The target is DNA-directed RNA polymerase subunit Rpo11 from a Micrarchaeota archaeon.

Target sequence: MRINIISNRAKQMEFSLEGEGHLFAQLLVSKLLEDKDVEVAQYTIDHPLTGLPTFFLKTKSKKPVDALKKAVDSLKRDINSLAKAFK

Starting nanobody, numbered sequentially along the chain: QVQLVESGGGLVQAGGSLRLSCAASGYTSNILGMGWFRQAPGKEREGVAAMLFVNGELLYADSVKGRFTISRDKGKNTVYLQMDSLKPEDTATYYCAAVRLGPSGRFYKHWGQGTQVTVSS

Predicted starting complex, target first:
């Protein structure tokens, strides 16, 4: 997973993910929305074959990058739990 | 609701090969991974192989590494287990499993009906 920052403002951030598709993007949005400080989290893929998931993130008070780091860490833990479900 | 249908089980001599398939139907859009478990009589069900759809990671039990290969159809809702160099200890009922994300954020595991694999010496 590689994160490409498109814009990073005080309470808004746009970024894209390389190497990830709709399922990962859907999970990341779900994780972002668990944070009460996240006002908006959504993604689009402009082209189904060639487009990258591109996210819009808006926070109430914390820096958007901090909300993103927290969500990514939580998602990594969930992926580890998913792996354990198959043991 | 997710429904899983296994096929491809049977009787094979040691050293032989079998290919299991599992087709998922119903609410499949939030399946996070699919895999295979097995259970021999008197033993607990154990994981054999899995594919995590979220990141493409493949998991194998140590006892089957190098002999079994999990793969996925281009249609994305069918997984296969290629079982090569089969041994009598691979004899078990093989179950397809799928894990999906539920509305509460919990993982829900779904099981197929199982298919019997018998490896004779």
């Amino acid at each position: 997973m590689r994160i490409n920052i498109i814009s990073n403002r005080a309470k808004q951030m746009e970024f894209s993910l390389e190497g990830e598709g709709h399922l990962f993007a859907q999970l990341l949005v779900s994780k972002l929305l668990e944070d009460k400080d996240v006002e908006v989290a959504q993604y689009t893929i402009d082209h189904p074959l060639t487009g990258l998931p591109t996210f819009f993130l808006k926070t109430k008070s914390k820096k958007p990058v901090d909300a993103l780091k927290k969500a990514v860490d939580s998602l990594k833990r969930d992926i580890n739990s998913l792996a354990k479900a198959f043991k | 609701q997710v429904q899983l249908v296994e096929s491809g089980g049977g009787l094979v001599q040691a050293g032989g090969s079998l290919r299991l398939s599992c087709a998922a139907s119903g609410y499949t859009s939030n399946i996070l991974g699919m895999g295979w478990f097995r259970q021999a009589p008197g033993k607990e069900r154990e994981g054999v192989a899995a594919m995590l759809f979220v990141n493409g990671e493949l998991l194998y039990a140590d006892s089957v590494k190098g002999r079994f290969t999990i793969s996925r159809d281009k249609g994305k809702n069918t997984v296969y287990l290629q079982m090569d160099s089969l041994k009598p200890e691979d004899t078990a009922t093989y179950y397809c499993a799928a894990v999906r994300l539920g509305p509460s954020g919990r993982f829900y595991k779904h099981w197929g009906q199982g298919t019997q694999v018998t490896v004779s010496s």

All structures here are modeled, and every statement about binding is a computed prediction rather than a measurement.

## Round 1

G33I, L101I and F107N together are predicted to weaken binding greatly relative to the starting design, which remains the baseline. The binder's CDR3 Phe107 originally lies against target Asp78, Ser81 and Leu82, while its Gly33 (CDR1) and Leu101 (CDR3) only graze target Phe86 and Leu27, respectively. The variant has no reliable binding geometry, so its contacts cannot be read. Losing the aromatic ring or crowding the glycine site could be responsible.

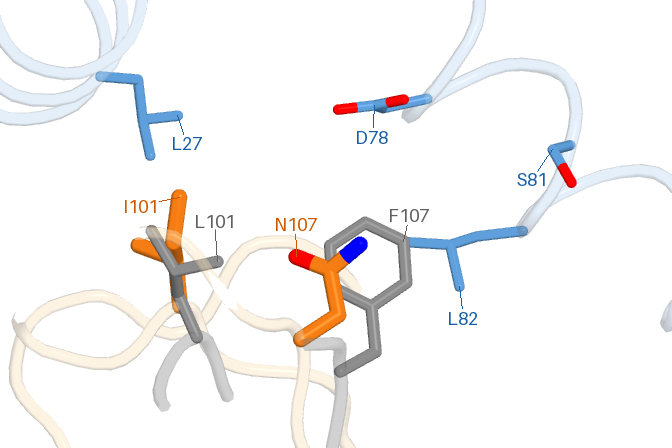
Binder edits F107N and L101I near target Leu27, Asp78, Ser81 and Leu82, with old side chains gray, new ones orange and target residues blue. Throughout, dashed lines are the polar contacts of just the one model drawn; the description keeps to bonds found in a majority of the models.

## Round 2

With A50Y, V54Y and V99L, predicted binding is much weaker, and the baseline stands. In the binder's CDR2, Ala50 meets target Phe86, and Val54 sits against target Phe24, Leu27 and Ile79. Binder Val99 in CDR3 touches target Leu82 and Phe86. Each edit enlarges a side chain already in contact, so overpacking may explain why the variant cannot be placed with confidence.

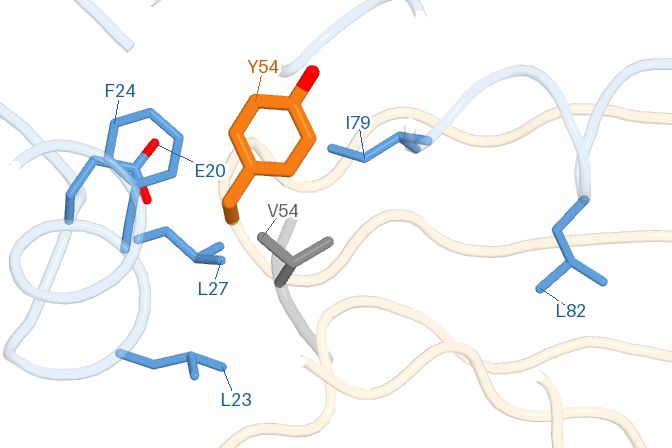
Binder edit V54Y with target Glu20, Leu23, Phe24, Leu27, Ile79 and Leu82.

## Round 3

The combination of G33P, L52V and A97L is predicted to be very harmful and is discarded. Binder Leu52 in CDR2 spans target Leu82, Ala83 and Phe86, whereas binder Gly33 and Ala97 (CDR3) only brush Phe86. No dependable complex emerges after the edits. Valine has less reach than leucine and proline restricts the backbone, but the effects cannot be separated.

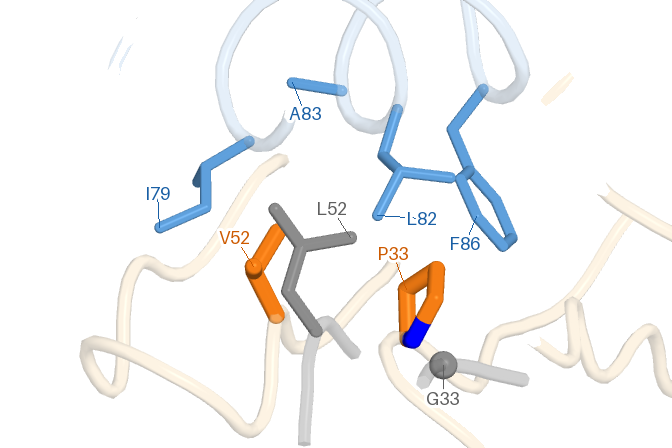
Binder edits L52V and G33P with target Ile79, Leu82, Ala83 and Phe86.

## Round 4

A97M and F107Q are predicted to strengthen binding, and the pair enters the baseline. Where binder Ala97 scarcely reaches target Phe86, the longer, flexible Met97 rests on both Ala85 and Phe86. Binder Gln107 gives up the phenylalanine's packing on target Asp78 and Ser81, but keeps Leu82 and hydrogen-bonds to the Asp78 backbone. Either change may outweigh the accompanying loss of a hydrogen bond from binder Lys109 to the target Ala85 backbone.

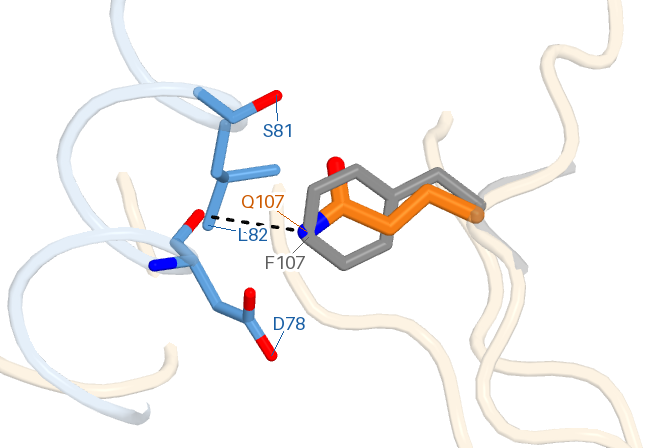
Binder edit F107Q with target Asp78, Ser81 and Leu82.

## Round 5

Predicted binding is far weaker with G33S and G35E, so neither is kept. Both of these binder CDR1 glycines lie at the edge of contact with target Phe86, and the variant's position on the target is uncertain. The space beside that ring may be too tight for added side chains, and burying a charged glutamate there would be costly.

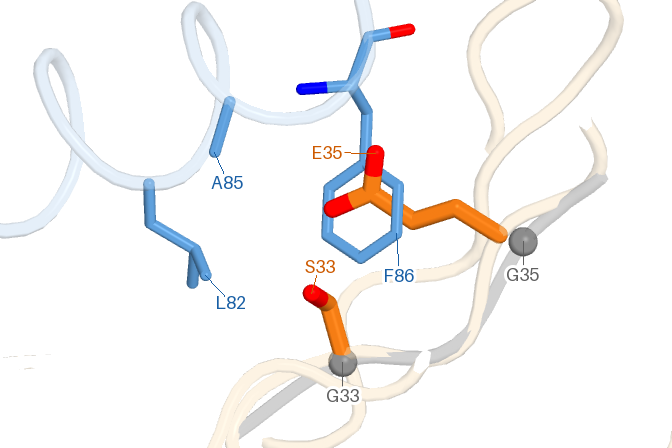
Binder edits G35E and G33S, laid onto the earlier design's pose, with target Leu82, Ala85 and Phe86.

## Round 6

L32Y with N55K is predicted to weaken binding sharply, leaving the baseline unchanged. Binder Leu32 in CDR1 nestles among target Leu23, Leu27 and Leu82, while binder Asn55 in CDR2 skims Glu20 and Ile79. Lysine could in principle pair with that target glutamate, but there is no trustworthy model to show it. A rigid tyrosine ring may fit poorly among the leucines.

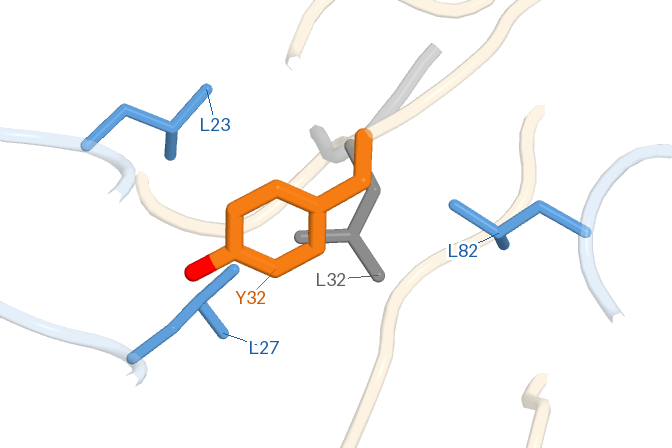
Binder edit L32Y with target Leu23, Leu27 and Leu82.

## Round 7

L59V, Q107Y and K109F are jointly predicted to be very harmful and are dropped. In the baseline, binder Leu59 (CDR2) touches target Ala83, binder Gln107 engages the Asp78 backbone and Leu82, and binder Lys109 (CDR3) lies on Ala85. The edits shorten the first side chain and make the others aromatic. With no credible arrangement of the complex, the cause stays open.

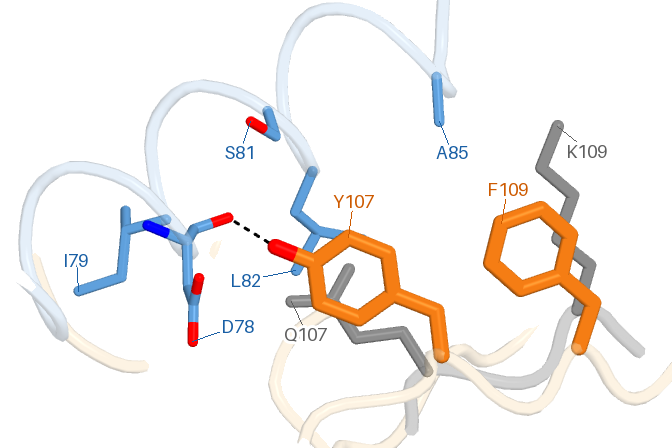
Binder edits Q107Y and K109F with target Asp78, Ile79, Ser81, Leu82 and Ala85.

## Round 8

For G33V and L59I, predicted binding is much weaker, and the baseline is retained. Both edits introduce branching close to the binder backbone, at Gly33 beside target Phe86 and at Leu59 against target Ala83. The variant finds no well-defined placement. Every replacement of Gly33 so far shares this result, suggesting a need for glycine, although each comes with other edits.

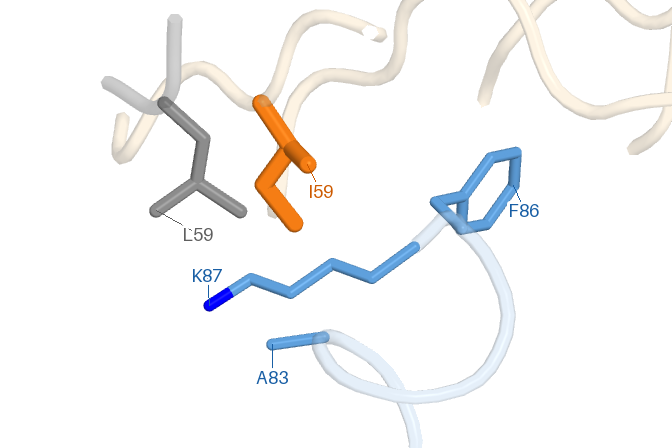
Binder edit L59I with target Ala83, Phe86 and Lys87.

## Round 9

F53Y and V54I are predicted to be harmless, leaving binding about level, and the baseline is not replaced. Binder position 53 in CDR2 only grazes target Leu23 with either ring. Binder Ile54 keeps the valine's contacts with target Phe24, Leu27 and Ile79 and also reaches Leu82. The hydrophobic patch appears to accommodate the extra carbon, without a net gain for this pair.

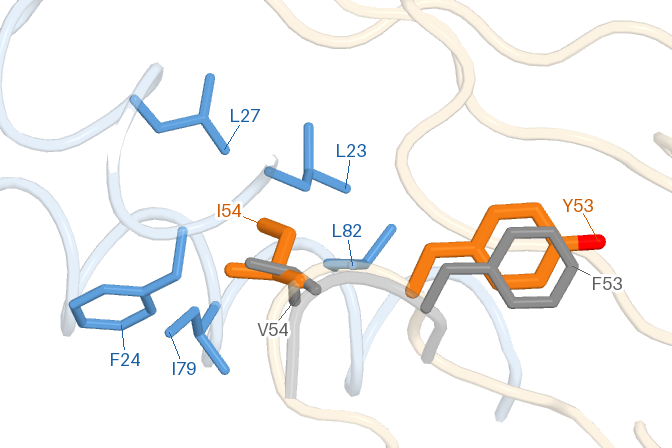
Binder edits V54I and F53Y with target Leu23, Phe24, Leu27, Ile79 and Leu82.

## Round 10

I31V, L52V and K109R are predicted to weaken binding and are not carried forward. Binder Val52 holds target Leu82 but loses Ala83 and Phe86, the likeliest source of the decline. Binder position 31 (CDR1) still brushes target Leu23, and Arg109 lies on target Ala85 as lysine does. Elsewhere, binder Gln107 loses its hydrogen bond. New contacts from binder Val54, Leu101 and Ser104 to target Leu23, Asp78 and Glu34, respectively, apparently do not compensate.

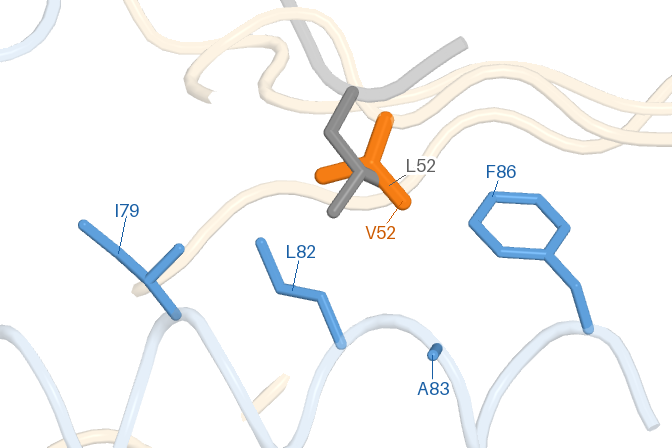
Binder edit L52V with target Ile79, Leu82, Ala83 and Phe86.

## Round 11

With V54I, M97A and R106L, predicted binding is weaker, so the baseline stays. Returning binder Met97 to alanine removes its packing on target Ala85 and Phe86. Binder Leu106 in CDR3, replacing an arginine with no lasting contact, meets target Leu27, Asp78 and Leu82 and forms a backbone hydrogen bond to Asp78.

The nanobody also shifts on the target. Its Ile54 trades target Phe24 for Leu23, its Leu32 and Leu52 leave Leu82, and its framework Phe37 moves from Phe86 to Ala85. Contacts gained by binder Gly47 and Leu59 do not seem to repay this disturbance of the central packing.

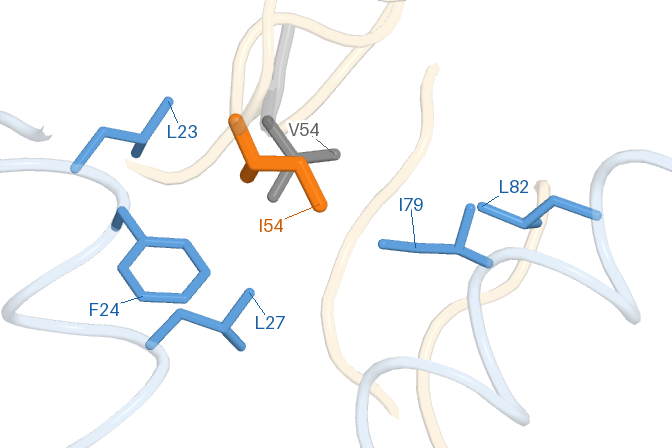
Binder edit V54I with target Leu23, Phe24, Leu27, Ile79 and Leu82.

## Round 12

V54I paired with L101R is predicted to be helpful, and both join the baseline. Binder Ile54 again adds target Leu82 to the valine's contacts. Whereas binder Leu101 hardly reaches target Leu27, Arg101 lies along it and hydrogen-bonds to target Ser30. Arginine's long stem and polar tip suit this mixed surface. The level result in round 9 hints that arginine contributes more, though neither edit is tested alone.

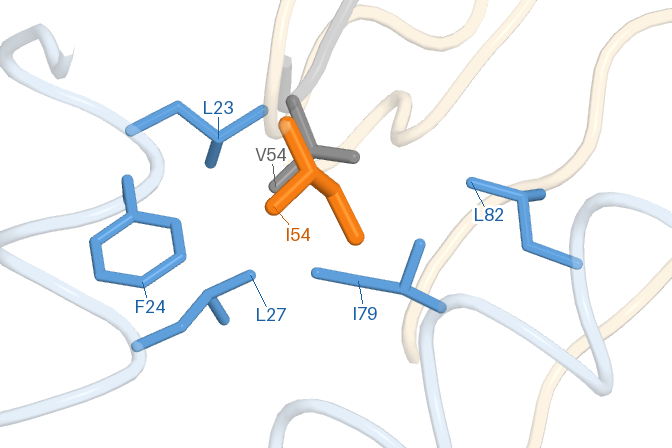
Binder edit V54I beside target Leu23, Phe24, Leu27, Ile79 and Leu82.

## Round 13

E57Q and R100P leave predicted binding essentially unchanged and are not adopted here. Binder Gln57 in CDR2 just reaches target Ile79, where glutamate has no consistent contact. Binder position 100 in CDR3 makes no lasting contact as either arginine or proline. Binder Met97 slips off target Ala85, and Gln107 loses its Asp78 hydrogen bond and Leu82 packing, which suggests these contacts are dispensable or offset.

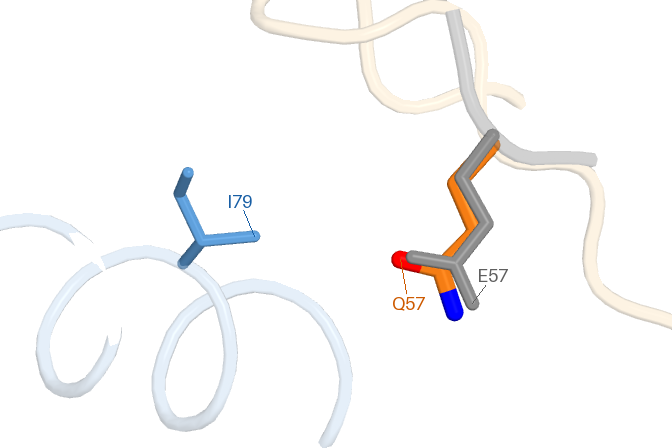
Binder edit E57Q with target Ile79.

## Round 14

When E57Q and R100P are combined with Y108V, predicted binding is stronger, and all three enter the baseline. Binder Gln57 again skims target Ile79, and CDR3 positions 100 and 108 have no persistent target contact before or after. Binder Asn30 in CDR1 now rests on target Leu23, while Gln107 loses its hydrogen bond to Asp78. Comparison with round 13 credits Y108V, at least alongside the other two edits. The contacts do not readily explain why, and an effect on loop shape is possible.

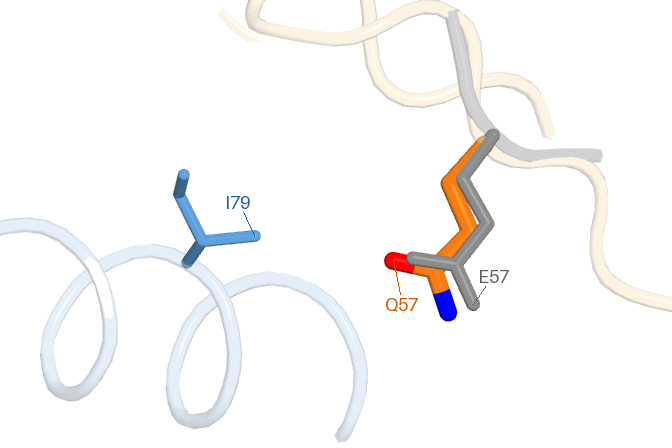
Binder edit E57Q beside target Ile79.

## Round 15

L32D and K109V are predicted to weaken binding severely and are set aside. Binder Asp32 keeps target Leu82 but loses Leu23, placing a charge on a hydrophobic surface. Binder Val109 no longer holds target Ala85. Binder Arg101 gains a salt bridge to target Asp78 but also approaches the like-charged target Lys31, and Gln107 regains its hydrogen bond. These polar gains appear a poor exchange for the lost packing.

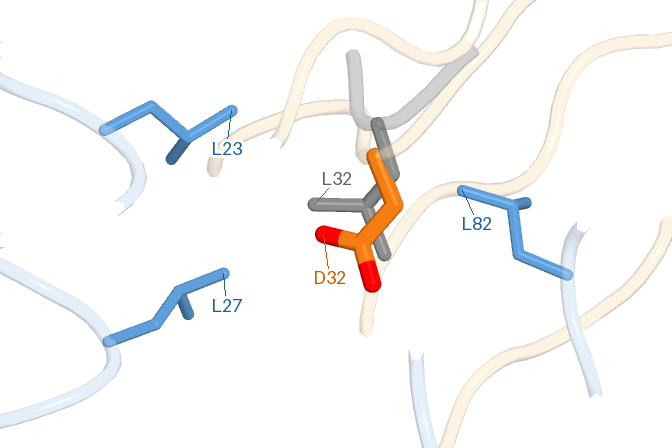
Binder edit L32D with target Leu23, Leu27 and Leu82.

## Round 16

Predicted binding is weaker after N30G and F53Y, and the baseline holds. Glycine removes binder Asn30's packing on target Leu23 and may loosen CDR1, while Tyr53 only brushes Leu23, as phenylalanine does. Since F53Y is part of a harmless pair in round 9, N30G is the likelier cause. The decline occurs despite new hydrogen bonds from binder Arg101 to target Gln26 and from binder Gln107 to the backbones of target Asp78 and Leu82.

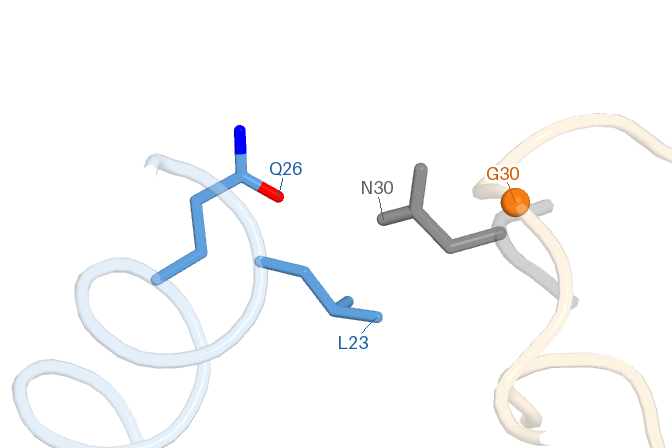
Binder edit N30G with target Leu23 and Gln26.

## Round 17

N30Y, G33N and V99I are predicted to be strongly harmful, and none is retained. In the baseline, binder Asn30 touches target Leu23, and binder Val99 sits against target Leu82 and Phe86, both of which Gly33 lightly approaches. All three edits add bulk, and the resulting complex is too uncertain to interpret. Crowding is plausible, as with the earlier variants at positions 33 and 99.

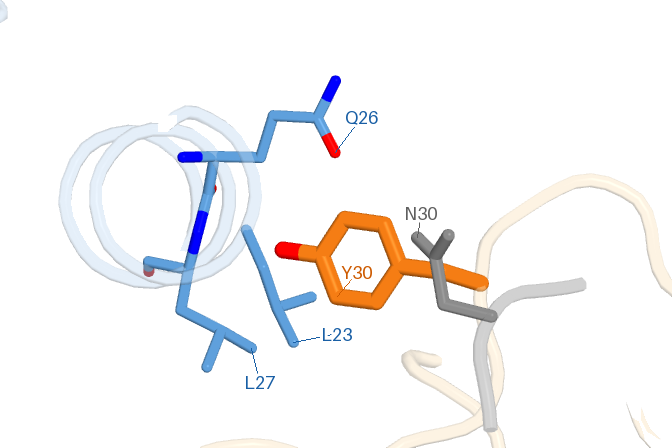
Binder edit N30Y with target Leu23, Gln26 and Leu27.

## Round 18

I54V with Q107L is predicted to have little effect on binding, so the baseline is kept. Binder Val54 gives up target Leu82 but retains Phe24, Leu27 and Ile79. Binder Leu107 packs against target Ser81, whereas the baseline glutamine only grazes Asp78, Ser81, Leu82 and Ala85. Both positions may tolerate these exchanges, or a small loss and gain may cancel.

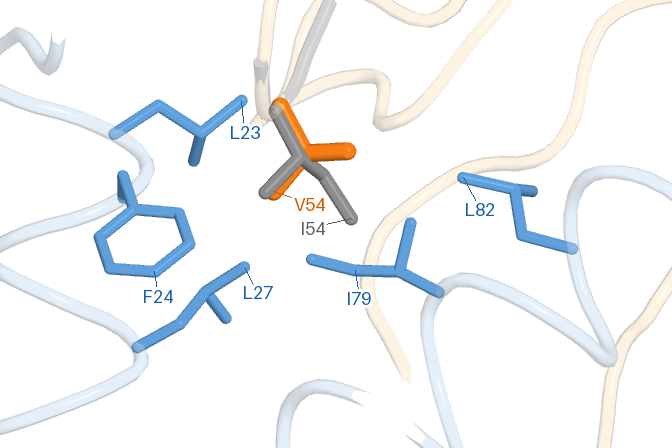
Binder edit I54V with target Leu23, Phe24, Leu27, Ile79 and Leu82.

## The resulting design

The best design is the round 14 baseline, carrying V54I, E57Q, A97M, R100P, L101R, F107Q and Y108V. Its predicted binding is much stronger than that of the starting nanobody, and its interface is modeled with confidence.

Final sequence: QVQLVESGGGLVQAGGSLRLSCAASGYTSNILGMGWFRQAPGKEREGVAAMLFINGQLLYADSVKGRFTISRDKGKNTVYLQMDSLKPEDTATYYCMAVPRGPSGRQVKHWGQGTQVTVSS

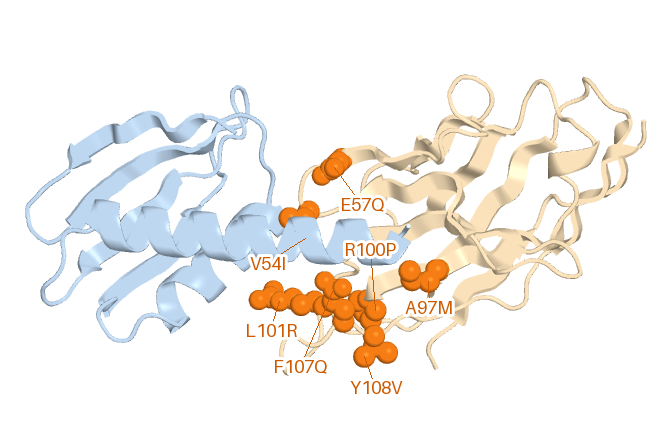
The whole final complex, with the target pale blue, the binder pale orange and side chains that differ from the start as orange spheres.

## What the target favors

The predictions favor close hydrophobic packing on a helical surface centered on target Leu82 and Phe86. Binder Phe37, Ala50, Leu52, Met97 and Val99 surround Phe86, with the reach of leucine at 52 and methionine at 97 apparently useful. Binder Leu32 bridges target Leu23 and Leu82, isoleucine or valine at 54 covers target Phe24, Leu27 and Ile79, and binder Leu59 meets Ala83.

Around this core, the models favor polar side chains that also pack: binder Asn30 on target Leu23, Arg101 on Leu27 with a hydrogen bond to Ser30, and Lys109 on Ala85. Binder position 107 appears to accept glutamine or leucine, and valine is favored at 108 alongside Gln57 and Pro100, despite making no steady contact.

The predictions disfavor replacing binder Gly33, enlarging Ala50 or Val99, putting tyrosine at 32 or 54, placing acidic residues at 32 or 35, and shortening the side chains at 30, 52, 97 or 109. These cautions are inferred from combined edits. Across the rounds, added hydrogen bonds do not rescue predicted binding when packing on the hydrophobic surface is lost.